The target is a hydrogenase maturation protease from Alphaproteobacteria.

Target sequence: MDTDSSNRPDRRPVIAICVWNPSYPTWDLVEDLSGEPWSPPGARTQPISGDADGEALAERLIAALKARNCGALLLIGRTIHSGDFRLQMRAENRRLDGSGRLDETGPGVARVTAPIAEMSRELTAAGLSVLAASDAEDDQGSYILYRVLADLPDSLNSPSIGLLRIPDEATEDAVRTAIKTTASAMARHLTPLPRSSAA

Starting minibinder: MERLSEEELKLEFLFIVRQLQIIKKLTKEADEHMEEANEALKRGDYERANDVADDAREVLEDIADFTKVAREAYEKFYENIKERA

All structures and binding effects here are computed, so however plausible they look, they are predictions and not measurements.

The first variant changes the binder's Glu12 to Asn, Leu26 to Phe and Glu29 to Asp, and its predicted affinity falls sharply. Glu12 and Glu29, on the first helix, form salt bridges with the target's Arg121 and Arg90, whereas neutral Asn and the shorter Asp hold no steady contact. Phe26 keeps leucine's packing against target Met89 and adds Ser134. The lost bridges are the likeliest cost, though the swaps cannot be separated. The starting design remains the baseline.

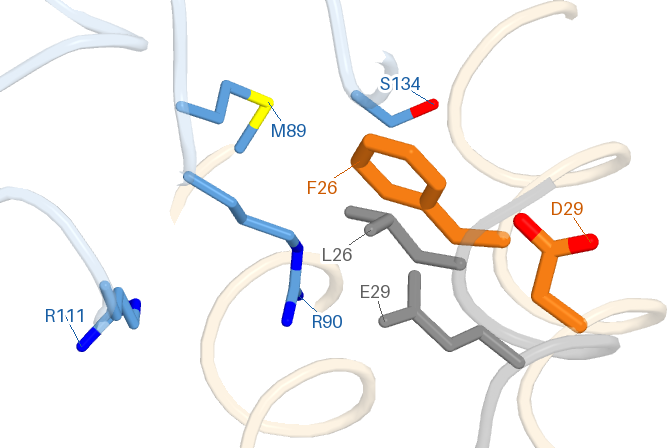
Leu26 to Phe and Glu29 to Asp near target Met89, Arg90, Arg111 and Ser134, with old side chains gray, new ones orange and target residues blue. In every panel, a dashed line is a polar contact in that particular model; the text goes by what most predictions agree on, which may be fewer bonds.

Leu11 to Trp, Leu26 to Phe and Glu58 to Asp, built together on the baseline, give a far weaker predicted binder. In the baseline, Leu11 grazes the target's Thr124, Leu26 rests on its Met89, and Glu58, on the binder's second helix, packs and pairs with its Arg111. The variant cannot be placed reliably on the target, so there are no new contacts to interpret and no single swap to blame.

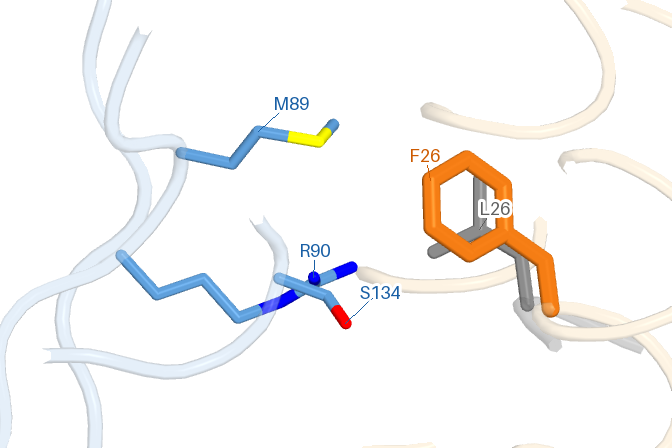
Leu26 to Phe, with target Met89, Arg90 and Ser134.

With Gln19 to Met, on the first helix, the binder is predicted to hold the target more tightly. Gln19 has no lasting contact, and Met only brushes the target's Ser120. Elsewhere, binder Glu29 gains a hydrogen bond to target Ser134 and Val69 packs against target Glu118, although binder Glu72 also approaches that like charge. A flexible, nonpolar side chain may let the helices settle better, but its own contact explains little. This becomes the baseline.

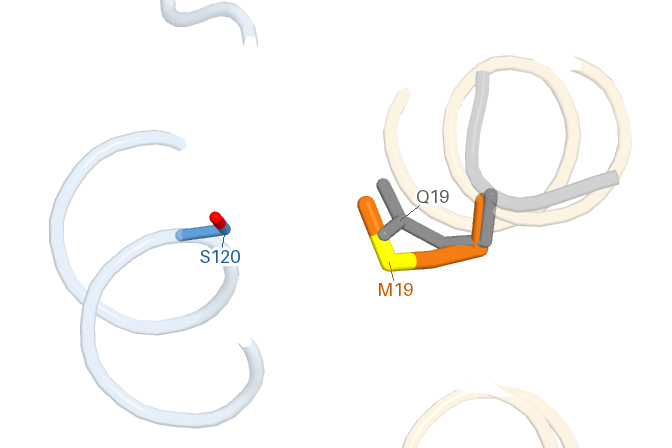
Gln19 to Met beside target Ser120.

The Val69 to Phe variant's computed affinity drops steeply. Both side chains pack from the second helix against the target's Ala117, Glu118 and Arg121. Binder Arg18 picks up target Leu131, but Lys25, Glu29 and Asp62 lose their respective contacts with target Asp135, Ser134 and Met89. My reading is that the ring is too large for a space valine already fills, and pries at the rest of the interface.

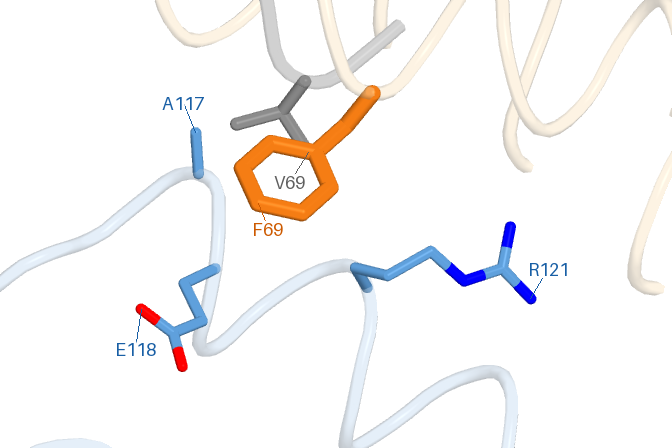
Val69 to Phe against target Ala117, Glu118 and Arg121.

Lys76 to Glu, further along the second helix, makes a stronger predicted binder than the baseline. The lysine sits just within reach of the target's Arg121, positive beside positive, while glutamate forms a salt bridge with it. Binder Glu72 gives up its own bridge to that arginine, yet the exchange seems worthwhile, probably because it also removes a repulsion. Glu76 is carried forward alongside Met19.

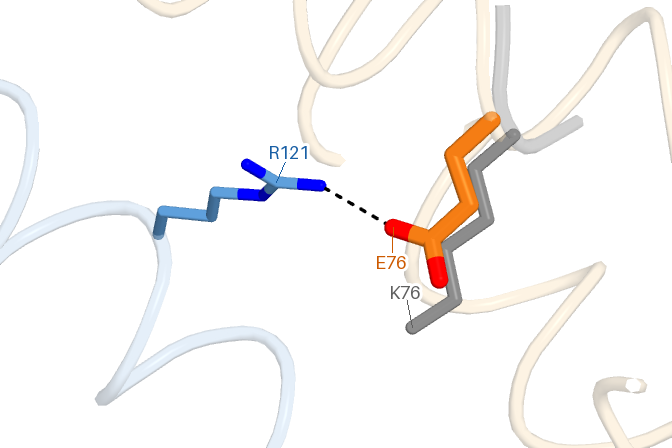
Lys76 to Glu beside target Arg121.

Changing Arg18 to Glu loosens the modelled binding. From the first helix, the arginine makes a salt bridge to the target's Asp84 and a hydrogen bond to the backbone of its Val130. Glutamate can replace neither, being an acceptor with the same charge as Asp84, and it only skims Thr124 and Val130. New packing between binder Ala73 and target Arg121 evidently does not compensate.

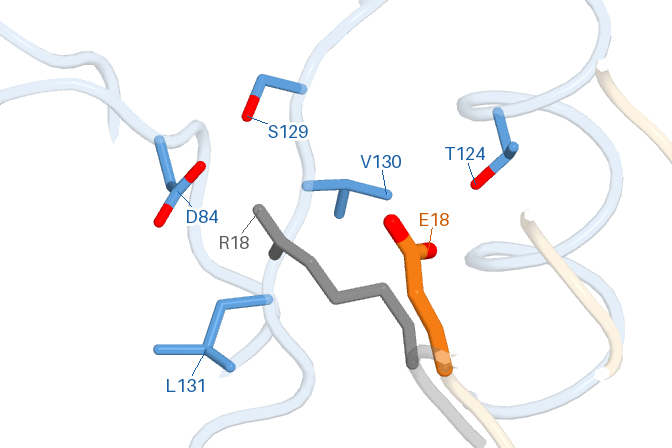
Arg18 to Glu, with target Asp84, Thr124, Ser129, Val130 and Leu131.

For the variant combining Leu11 to Asn, Arg18 to Val and Lys25 to Leu, predicted affinity decreases greatly. Asn11 lies on the target's Thr124 and Ala125 instead of Gly127. Val18 packs on target Val130 but loses the backbone hydrogen bond and the Asp84 bridge, while Leu25 trades lysine's bonds to target Ser134 and Asp135 for glancing contacts. The binder shifts, gaining some packing but pulling its Phe15 off target Thr124 and its Asp62 off Met89. Removing two charged anchors is a plausible cause, though no swap is isolated.

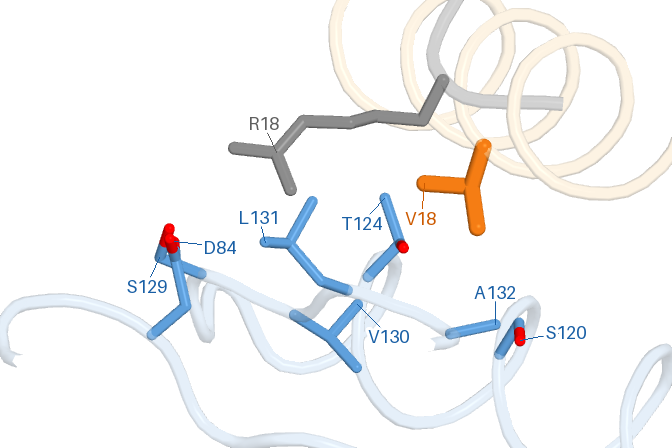
Arg18 to Val among target Asp84, Ser120, Thr124, Val130 and their neighbours.

Lys10 to Tyr gives a variant predicted to be neither stronger nor weaker than the baseline. Neither side chain, early in the first helix, keeps any contact with the target, so the ring presumably has nothing to bury itself against. Lys10 stays.

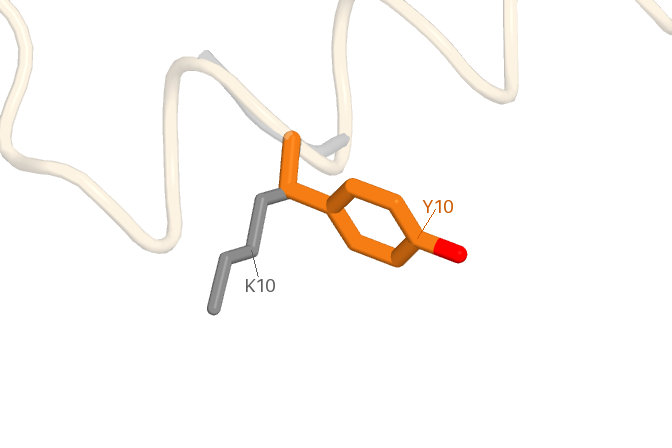
Lys10 to Tyr, with no target residue close enough to draw.

With His33 to Tyr, the binder is expected to hold the target about as well as before. In this baseline the histidine, also on the first helix, has no steady partner, and tyrosine just reaches the target's Val109. So light a touch apparently adds little, and the swap is not kept.

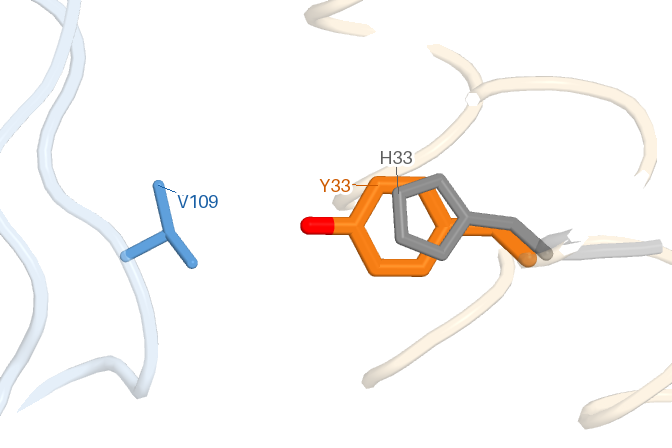
His33 to Tyr near target Val109.

The Asn50 to Ser variant's predicted affinity is essentially maintained. This second-helix position makes no lasting contact with the target either way, so exchanging one small polar residue for another leaves the interface, and the baseline, as they are.

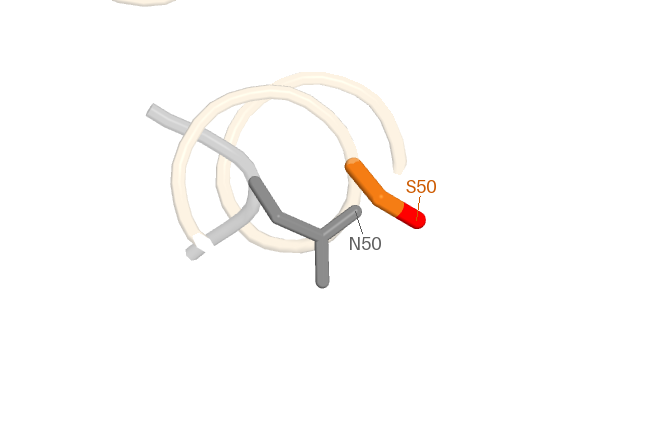
Asn50 to Ser, with no target residue near enough to show.

Glu76 to Arg, made on the same baseline, yields the weaker binder in the prediction. The salt bridge to the target's Arg121 gives way to two positive charges close together. Lysine and arginine both fare worse here than glutamate, which makes a good case that charge is what matters at this position.

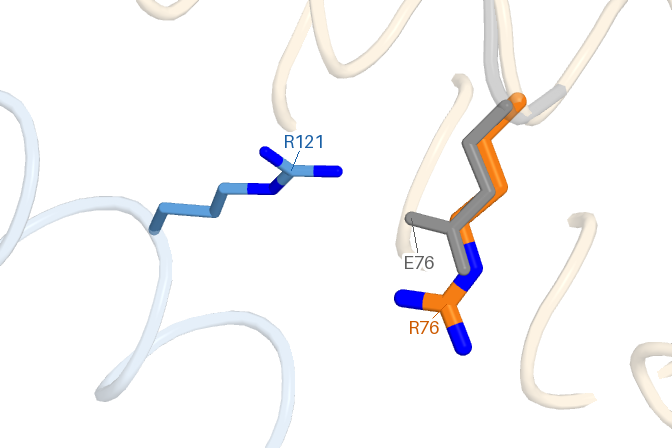
Glu76 to Arg beside target Arg121.

Replacing Asp65 with Phe is predicted to loosen binding considerably. The aspartate, on the second helix, forms a salt bridge with the target's Arg111, and the ring packs on target Ala117 instead. Binder Asp62 also loses its packing on target Met89 and Arg111, and Lys25 its hydrogen bond to Ser134. A little hydrophobic contact seems poor payment for a charge pair that may steady its surroundings.

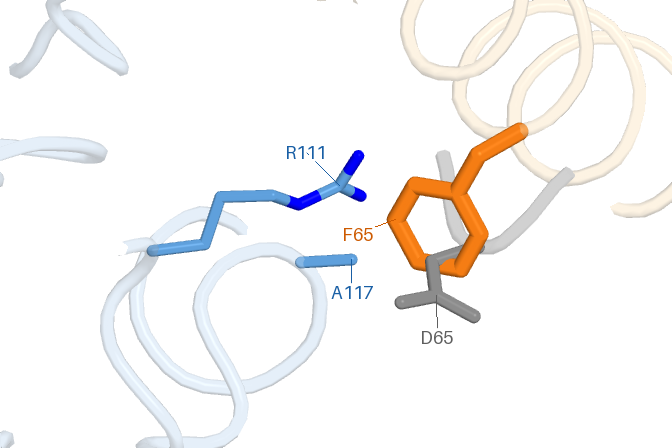
Asp65 to Phe, with target Arg111 and Ala117.

The Glu72 to Tyr variant's modelled affinity decreases. Both residues only graze the target's Arg121 from the second helix, so the contacts do not explain the loss. Possibly a negative charge near that arginine helps even without a steady bridge.

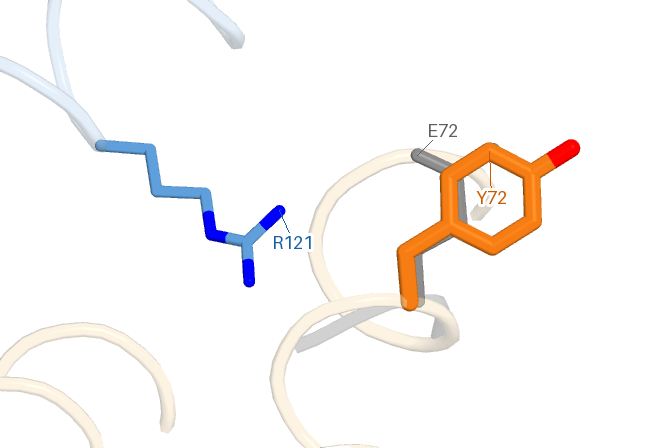
Glu72 to Tyr near target Arg121.

Phe15 to Tyr also produces a weaker predicted binder than the baseline. Both rings pack from the first helix onto the target's Ser120, Arg121 and Thr124, and the hydroxyl adds a hydrogen bond to the backbone of its Ala117. On contacts alone that looks like a gain. Perhaps stripping water from the hydroxyl, or making room for it, costs more than the bond returns.

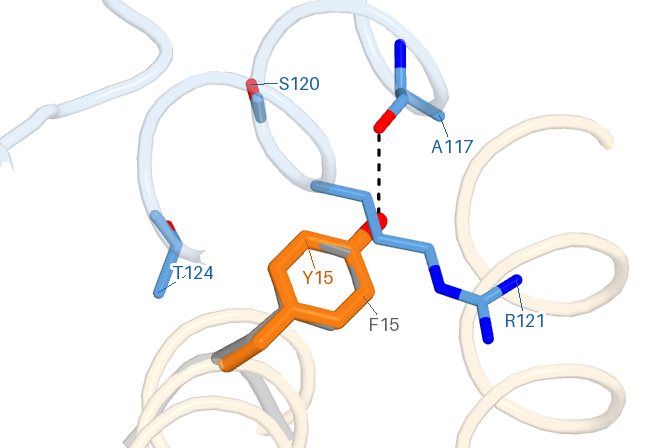
Phe15 to Tyr against target Ala117, Ser120, Arg121 and Thr124.

With Leu11 to Phe, the computed grip on the target is looser. Leucine packs against Gly127 in a target loop, and phenylalanine keeps that contact while adding Thr124. Again the contacts offer no clear reason, though the rigid ring may fit this spot less comfortably.

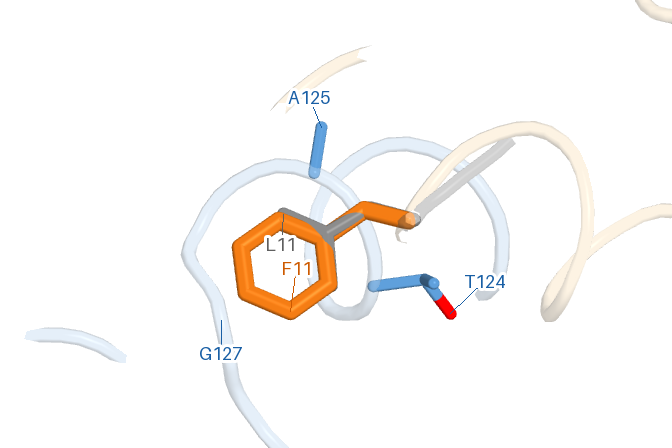
Leu11 to Phe beside target Thr124, Ala125 and Gly127.

The variant with Ile22 to Gly, Glu35 to Lys and Glu58 to Gly shows increased predicted affinity. Gly22 gives up isoleucine's packing on the target's Met89, and position 35 has no steady contact before or after. Glu58 by now only brushes target Val109 and Arg111, and Gly58 similarly brushes Arg90 and Arg111. Binder Ala73 gains packing on target Arg121. Smaller side chains might let the helices sit closer, but glycine usually destabilizes helices, and the contacts do not say which swap helps. All three are kept.

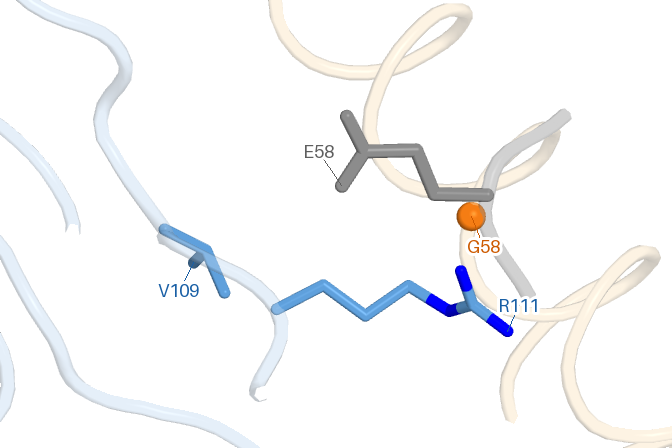
Glu58 to Gly near target Val109 and Arg111.

That variant is the best of the run, carrying Met19, Gly22, Lys35, Gly58 and Glu76. It is predicted to bind far better than the starting design, with a confidently modelled interface.

Final sequence: MERLSEEELKLEFLFIVRMLQGIKKLTKEADEHMKEANEALKRGDYERANDVADDARGVLEDIADFTKVAREAYEEFYENIKERA

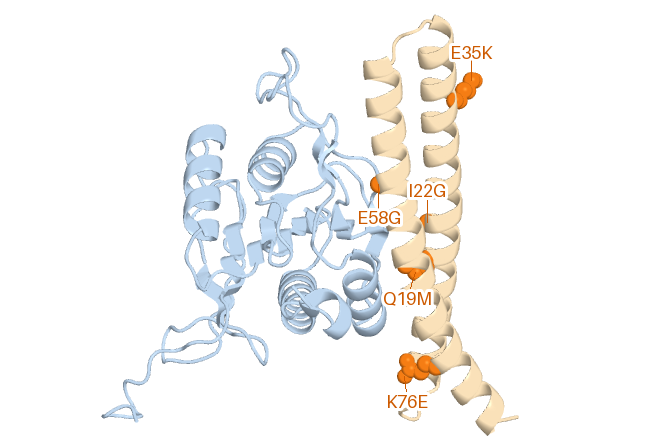
The final complex, with the target pale blue, the binder pale orange and side chains that differ from the start as orange spheres.

What the predictions favor against this target is a modest hydrophobic patch surrounded by well-matched charges. The target's arginines call for acids on the binder: Glu12 and Glu76 for Arg121, Glu29 and Asp62 for Arg90, and Asp62 and Asp65 for Arg111. Its Asp84 and Asp135 call for long, positive side chains, supplied by Arg18 and Lys25, with Arg18 also donating a hydrogen bond to the target backbone. Single swaps support these preferences at binder positions 18, 65 and 76, while the others rest on contacts and combined swaps.

For packing, the models favor the binder's Phe15 against the target helix bearing Ser120, Arg121 and Thr124, a compact Val69 against Ala117, Glu118 and Arg121, and Leu11 near Gly127. Met is preferred to Gln at 19. Binder Leu26 and Phe66 cover target Met89, with Phe66 also reaching Ile116 and Ala132, though neither is tested alone. Binder positions 10, 33 and 50 are indifferent to the swaps tried, and the glycines at 22 and 58 are supported only as part of their trio.

The predictions argue against a positive charge at binder position 76, against removing the charged anchors, and against new aromatic rings at 11, 65, 69 or 72. Even an extra hydrogen bond, as with Tyr15, can come with weaker predicted binding when the existing side chain already fits.